Q: What surface does this minibinder, 89 residues long, cover on its target, a bacterial YCII-related domain-containing protein?

The target sequence is MAKEIILYNLRADVKEEDYVKWCASYKGPLLLSLPGAKSFTLVKMMGGITGNGQKGTSPGPTGSPYQFIGIMDTTGLEEWGKAHETKAFKEEFFPQWFSKWVADFYVLGGVEVYYGEKK

The starting binder is GERGFFLLSERQRRRLRRAAERIARRFRGRSPAEREFARRSKQLLLYAAQIQGGLDLARETLKVLPPDEQRVFREVLREFARAYEAEER

Computed backbone of the complex, before any changes:
Amino acid sequence: MAKEIILYNLRADVKEEDYVKWCASYKGPLLLSLPGAKSFTLVKMMGGITGNGQKGTSPGPTGSPYQFIGIMDTTGLEEWGKAHETKAFKEEFFPQWFSKWVADFYVLGGVEVYYGEKK
Amino acid sequence: GERGFFLLSERQRRRLRRAAERIARRFRGRSPAEREFARRSKQLLLYAAQIQGGLDLARETLKVLPPDEQRVFREVLREFARAYEAEER
Repeated sequence: MAKEIILYNLRADVKEEDYVKWCASYKGPLLLSLPGAKSFTLVKMMGGITGNGQKGTSPGPTGSPYQFIGIMDTTGLEEWGKAHETKAFKEEFFPQWFSKWVADFYVLGGVEVYYGEKK
Repeated sequence: GERGFFLLSERQRRRLRRAAERIARRFRGRSPAEREFARRSKQLLLYAAQIQGGLDLARETLKVLPPDEQRVFREVLREFARAYEAEER
């Protein structure tokens, strides 16, 4: 299963709670309506420390490198790629996300090589 | 290990790296605010280059930016385009 993972920080002039509400009411539903979307998880990073207990260096407000990680599970690279061509994504969602909410971001793509659950 | 699910050829990867280097040089010595936004714009364009319709996405995003950010975004876009058009003559 292919995954898209986005690491990012919010703009300093927006409130985190407003962003989470916007994600629940707009971003999440919109992305989940697109071709190839299976599930979407938004993770708020609570902070980071090194293996020796020291706090990590971070450009984000929580002490971690990024405030948020978005994880999209997809049906595959080709079908999820079609989502990026949609009017909803390129003309409505992404311009708003980049211009209003996000300061810095980094996009990763990968495939799931192991999955396990505790019985 | 494998390439991301936004697949690029080695030629395309070299062009993207070259574009990123050109942008970094273009904004060296600029204000912190300009360098920060140039970096955000670079990330957008590197992302856009890896998806179908990415130029349209970049154009739509430019339309909603305030004038100061539009100016920086256009500079970044020019450096990006030059890296793609750097064919020998």

A: It covers a helical patch bearing the target's Phe89, Phe94 and Phe98, along with a neighboring strand that includes Phe105 and Val107. The binder's second and third helices supply most of the contacts, helped by its N-terminal loop. These structures, like the effect of each substitution, are computed rather than measured.

Q: What does asparagine in place of Gln43 do in the binder's second helix?

A: Predicted affinity is about the same. The shorter amide still lies against the target's Phe105 and adds a hydrogen bond to its backbone, without evident benefit. The starting binder remains the best design so far.

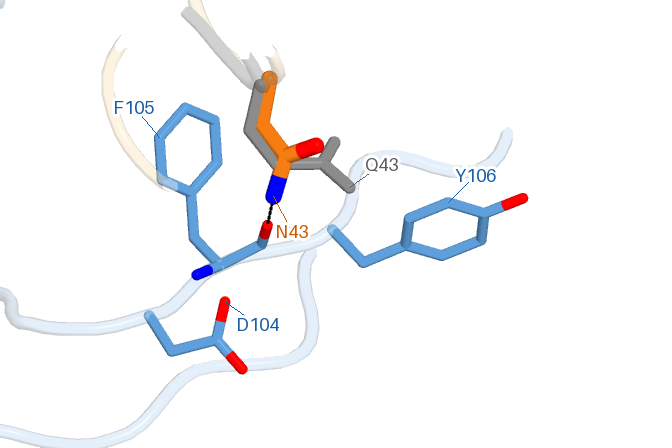
Asparagine (orange) in place of Gln43 (gray), with the target's Asp104, Phe105 and Tyr106 in blue. The close-ups each come from a single predicted structure, whose polar contacts are dashed; the description keeps to bonds found in a majority of the models.

Q: And proline in place of Gln52, in the same helix?

A: Predicted affinity increases. Glutamine touches the target's Glu85, while proline touches Gly81 as well, so its compact ring may fit more closely against that target helix. This becomes the best design so far.

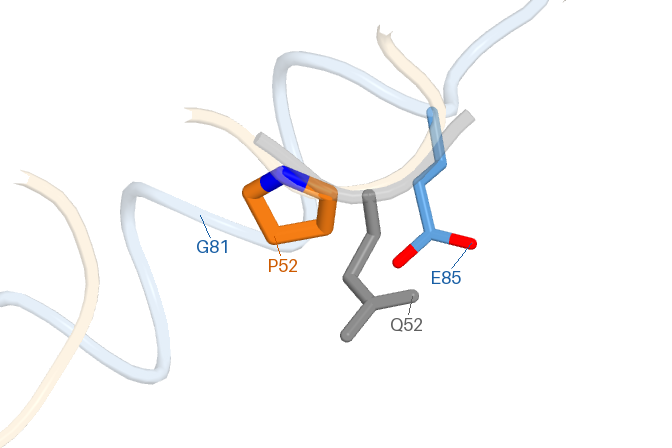
Proline in place of Gln52, beside the target's Gly81 and Glu85.

Q: What about serine in place of Glu60, in the third helix?

A: The calculation is indifferent, and glutamate stays. Serine removes a negative charge near the target's Glu91 but gives up contact with its Lys90, so the effects may cancel.

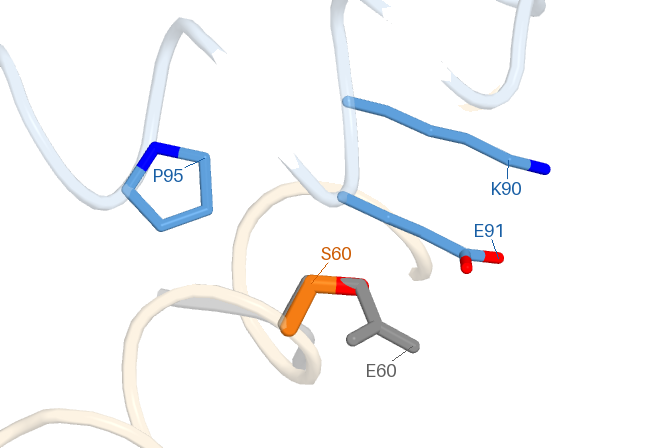
Serine in place of Glu60, near the target's Lys90, Glu91 and Pro95.

Q: How does methionine in place of Phe37 fare together with asparagine in place of Gln43?

A: Predicted affinity is higher. In the second helix, flexible methionine takes over phenylalanine's contact with the target's Phe98. Asparagine keeps the backbone hydrogen bond that glutamine now makes to the target's Phe105, adds one to Asp104 and touches Tyr106. The binder's Glu69 also gains a salt bridge to the target's Arg11. Neither substitution can take sole credit, and both join Pro52 in the best design so far.

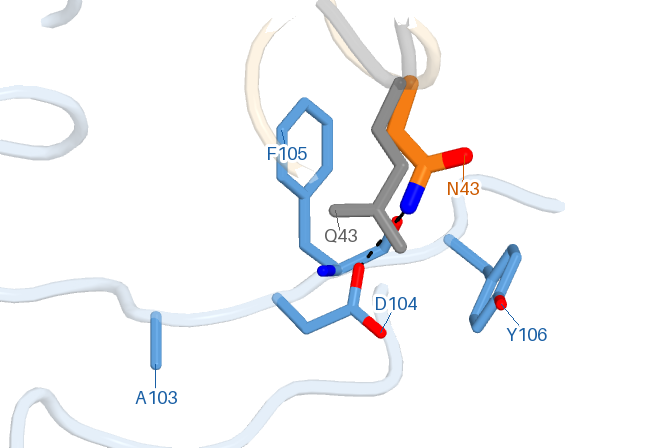
Asparagine in place of Gln43, alongside the target's Ala103 through Tyr106.

Q: What comes of arginine in place of Leu46 with glutamine in place of Pro52?

A: Predicted affinity decreases, so neither is kept. Position 46, in the second helix, has no steady target contact either way. Glutamine loses the contact with the target's Gly81, which fits the earlier preference for proline, though arginine may contribute too.

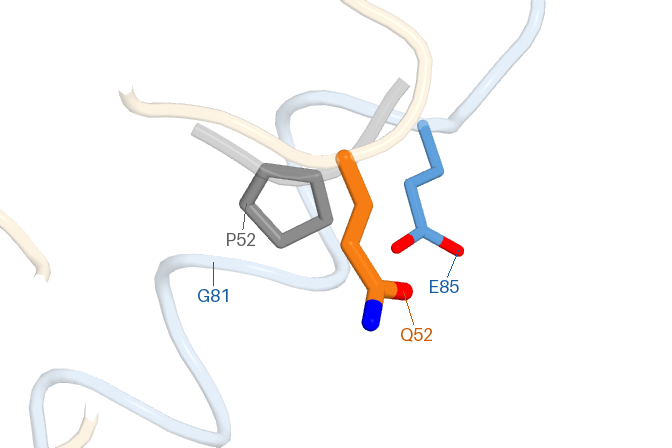
Glutamine in place of Pro52, beside the target's Gly81 and Glu85.

Q: And arginine in place of Gly4, in the N-terminal loop?

A: Predicted affinity is essentially unchanged, and glycine stays. Neither residue engages the target consistently, so the new charge has no apparent partner.

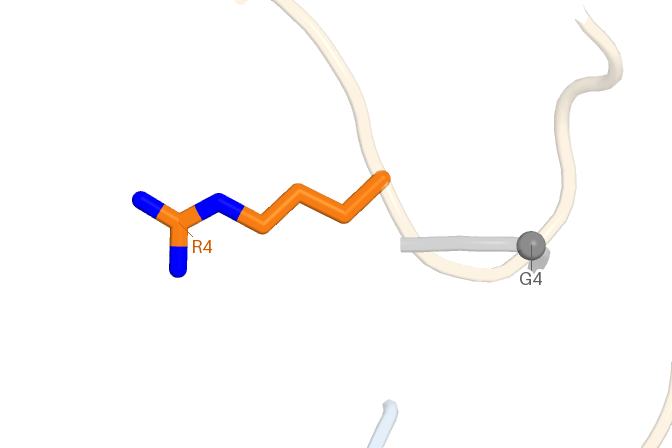
Arginine in place of Gly4, with the old binder overlaid on the new pose and no target residue close enough to draw.

Q: What about isoleucine in place of Glu2 with glycine in place of Tyr47?

A: Predicted affinity is far lower, and the pair is dropped. From the second helix, tyrosine hydrogen-bonds to the target's His84 and rests against Phe94, Phe105 and Val107. Glycine loses all of this and may also loosen the helix. That probably outweighs the new contact between isoleucine and the target's Leu77, from a loop position that previously had none.

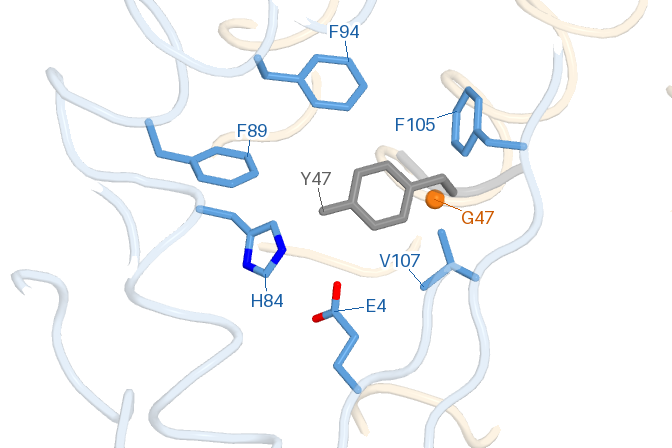
Glycine in place of Tyr47, among target residues including His84, Phe94, Phe105 and Val107.

Q: How about isoleucine in place of Arg39 with phenylalanine in place of Leu57?

A: The calculation strongly disfavors this design, so it is set aside. Position 39, in the second helix, only grazes the target's Asp104 with either residue. In the third helix, leucine meets the target's Phe89 and Phe94, and phenylalanine reaches His84 and Lys90 as well. Crowding by the larger ring is possible, but the contacts do not explain so large a loss.

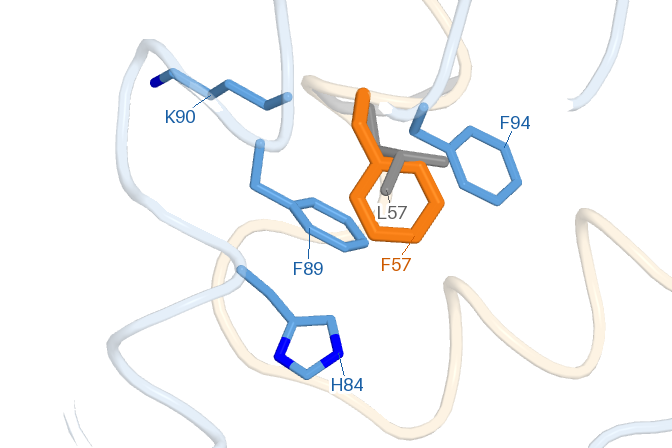
Phenylalanine in place of Leu57, near the target's His84, Phe89, Lys90 and Phe94.

Q: What happens with methionine in place of Gly1 and asparagine in place of Glu60?

A: Predicted affinity holds roughly level, and neither is adopted. The binder's first residue has no lasting target contact before or after. Asparagine removes the like charge beside the target's Glu91 and hydrogen-bonds to the Lys90 backbone. As with serine, relieving that repulsion seems to bring little net gain.

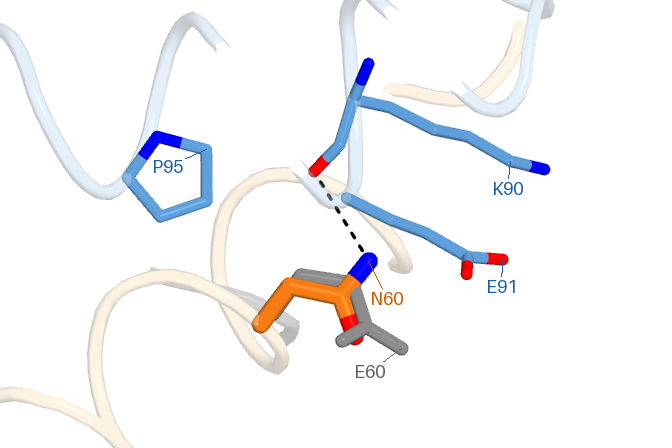
Asparagine in place of Glu60, near the target's Lys90, Glu91 and Pro95.

Q: And tyrosine in place of Phe6 with phenylalanine in place of Leu57?

A: Predicted affinity is lower, so neither carries forward. In the binder's loop, tyrosine preserves contacts with the target's Glu4 and Val107 through Gly109, adding a hydrogen bond to Glu4 and a contact with Leu77. Phenylalanine at 57 again reaches the target's His84 and Lys90, while the binder's Phe5 loses the target's Trp80 and His84. Extra bulk may displace existing contacts, though either substitution could be responsible.

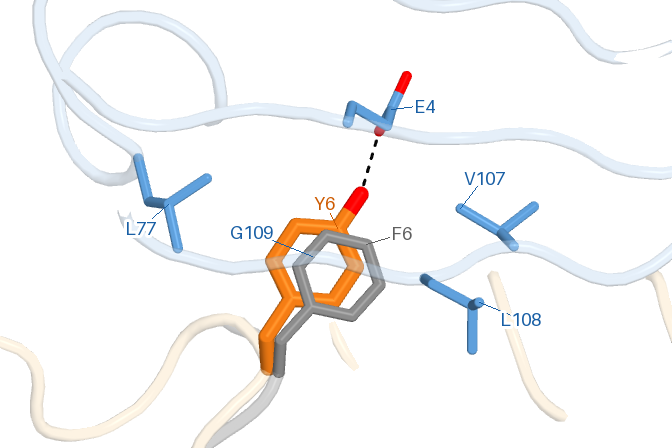
Tyrosine in place of Phe6, with the target's Glu4, Leu77 and Val107 through Gly109.

Q: What about methionine in place of Arg40, also with phenylalanine in place of Leu57?

A: Predicted affinity decreases sharply, and both are discarded. From the second helix, arginine hydrogen-bonds to the backbone of the target's Phe98 and Val102, despite the like charge of Arg11 nearby. Methionine touches that stretch but cannot donate those bonds, a plausible cost. Phenylalanine makes the same added contacts as before and may share the blame. The binder's Pro52 also loses its target contacts.

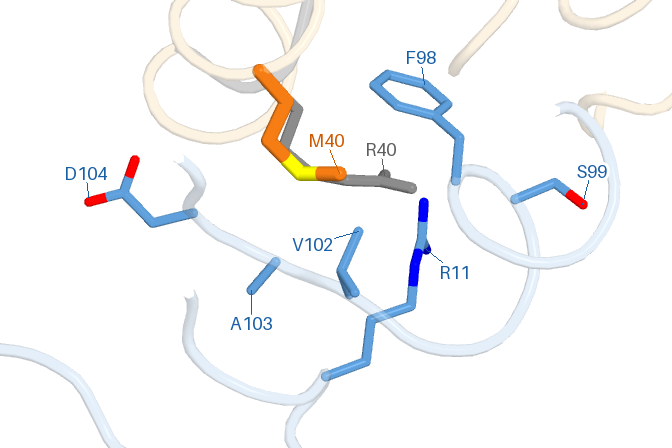
Methionine in place of Arg40, near target residues including Arg11, Phe98, Val102 and Ala103.

Q: What does isoleucine in place of Asn43 do on its own?

A: There is no appreciable change in predicted affinity, so asparagine stays. Isoleucine gives up the hydrogen bonds to the target's Asp104 and Phe105 and the contact with Tyr106, yet still lies against the first two. Those bonds may be dispensable, or offset by a salt bridge gained between the binder's Arg39 and the target's Asp104.

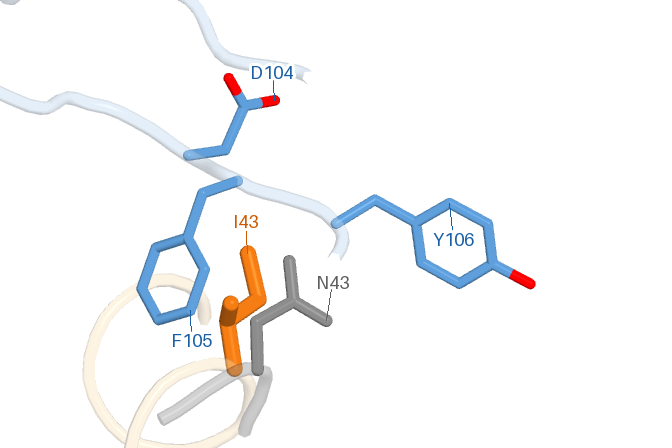
Isoleucine in place of Asn43, beside the target's Asp104, Phe105 and Tyr106.

Q: And isoleucine in place of Glu2 with asparagine in place of Tyr47?

A: This design is disfavored by the calculation and is not kept. Isoleucine gains contacts with the target's Leu77 and Gly110. Asparagine retains the target's Phe105 and Val107, hydrogen-bonding to the latter's backbone, but no longer reaches His84 or Phe94. Partly filling tyrosine's place may explain why the loss is smaller than with glycine.

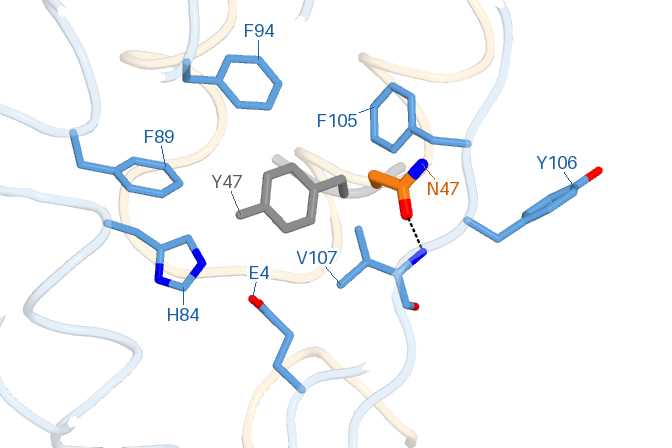
Asparagine in place of Tyr47, among target residues including His84, Phe94, Phe105 and Val107.

Q: How does tryptophan in place of both Leu44 and Thr61 fare?

A: Predicted affinity is much lower, and the original residues stay. At 44, in the second helix, tryptophan adds the target's Phe89 and Trp97 to leucine's contacts with Phe94, Phe98 and Phe105. At 61, in the third, it trades the target's Pro95 and Phe98 for His84, Phe89, Lys90 and Phe94. The binder shifts on the target, suggesting that the two large rings do not fit the original arrangement.

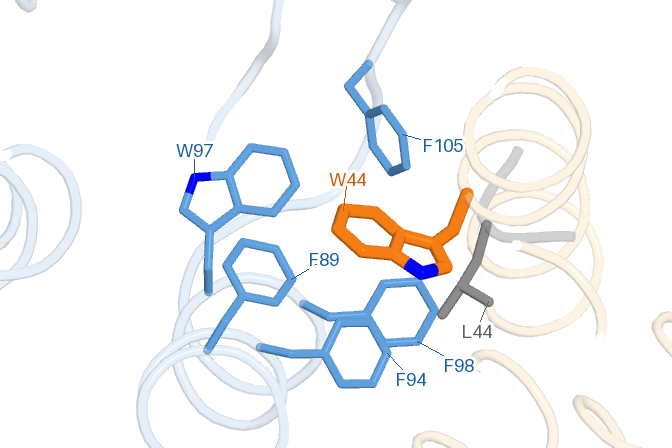
Tryptophan in place of Leu44, with the target's Phe89, Phe94, Trp97, Phe98 and Phe105.

Q: What about asparagine in place of Gly1?

A: The calculation has no real preference, so glycine remains. Like glycine and methionine, asparagine finds no steady target partner at this end of the chain.

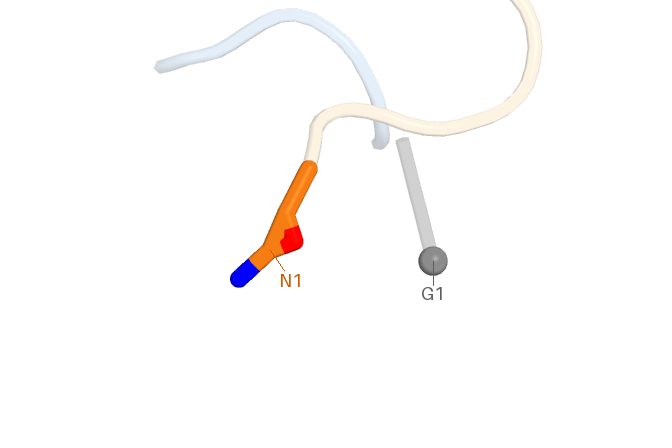
Asparagine in place of Gly1, with the old binder overlaid on the new pose and no target residue near enough to show.

Q: And tyrosine in place of Phe6 with isoleucine in place of Arg40?

A: Predicted affinity decreases greatly, and neither is retained. Tyrosine exchanges the target's Glu4 for Leu77 while keeping Val107 through Gly109. Isoleucine still touches the target's Phe98 and Ala103 but, like methionine, lacks arginine's hydrogen bonds to the backbone. That shared loss suggests Arg40 matters, although neither design isolates it.

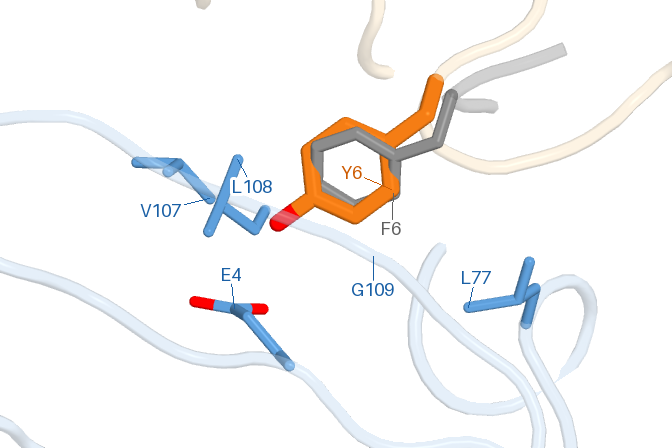
Tyrosine in place of Phe6, near the target's Glu4, Leu77 and Val107 through Gly109.

Q: What comes of valine in place of Pro52 with leucine in place of Glu88?

A: Predicted affinity increases, making this the best design so far. Valine sits against the target's His84, whereas proline meets Gly81 and Glu85. The binder's Phe5 also moves from the target's Trp80 and His84 to Leu108 and Gly109. Position 88, in the fourth helix, has no steady target contact either way. Valine's nonpolar contact may help, but an indirect effect of leucine cannot be excluded.

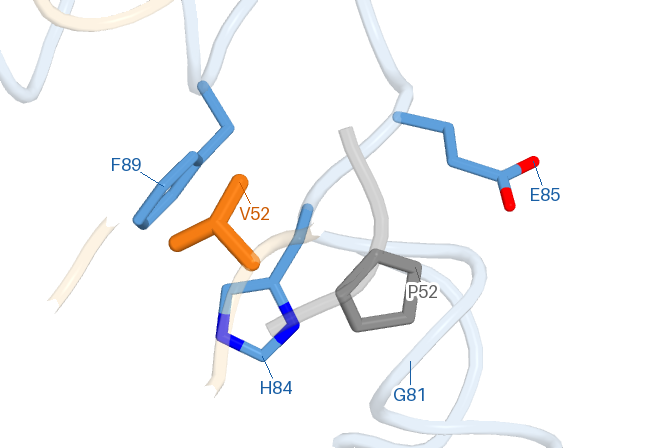
Valine in place of Pro52, near the target's Gly81, His84, Glu85 and Phe89.

Q: Which design is best overall?

A: That one, which carries Met37, Asn43, Val52 and Leu88. Its predicted affinity is far higher than the starting binder's, and its interface is modelled with confidence.

Its sequence is GERGFFLLSERQRRRLRRAAERIARRFRGRSPAEREMARRSKNLLLYAAQIVGGLDLARETLKVLPPDEQRVFREVLREFARAYEAELR

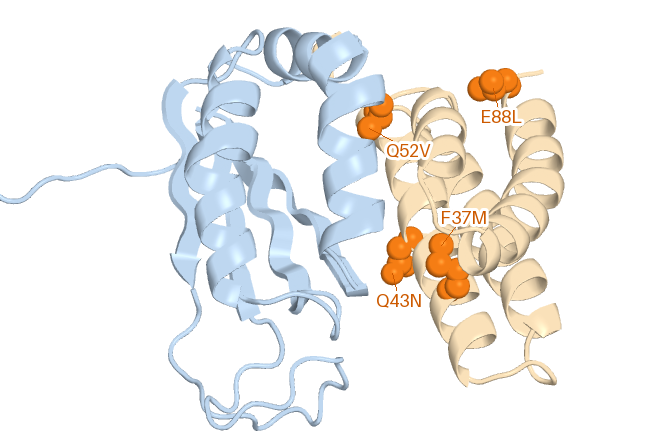
The whole final complex, with the target pale blue, the binder pale orange and the side chains that differ from the start as orange spheres.

Q: What does this target want from a binder?

A: The predictions favor moderately sized side chains over the target's Phe94 and Phe98, supplied by the binder's Met37, Leu44, Leu57 and Thr61. They also favor tyrosine at binder position 47, spanning the target's helical patch and strand, and arginine at 40, donating hydrogen bonds to the target's backbone. A compact nonpolar residue is favored at 52, while binder positions 1, 4, 43 and 60 tolerate the alternatives tried.

The calculation disfavors designs that shrink Tyr47, put nonpolar residues in place of Arg39 or Arg40, or bring large rings to 44, 57 and 61, even when they add contacts. These cautions all come from paired substitutions, so each position's share remains an inference.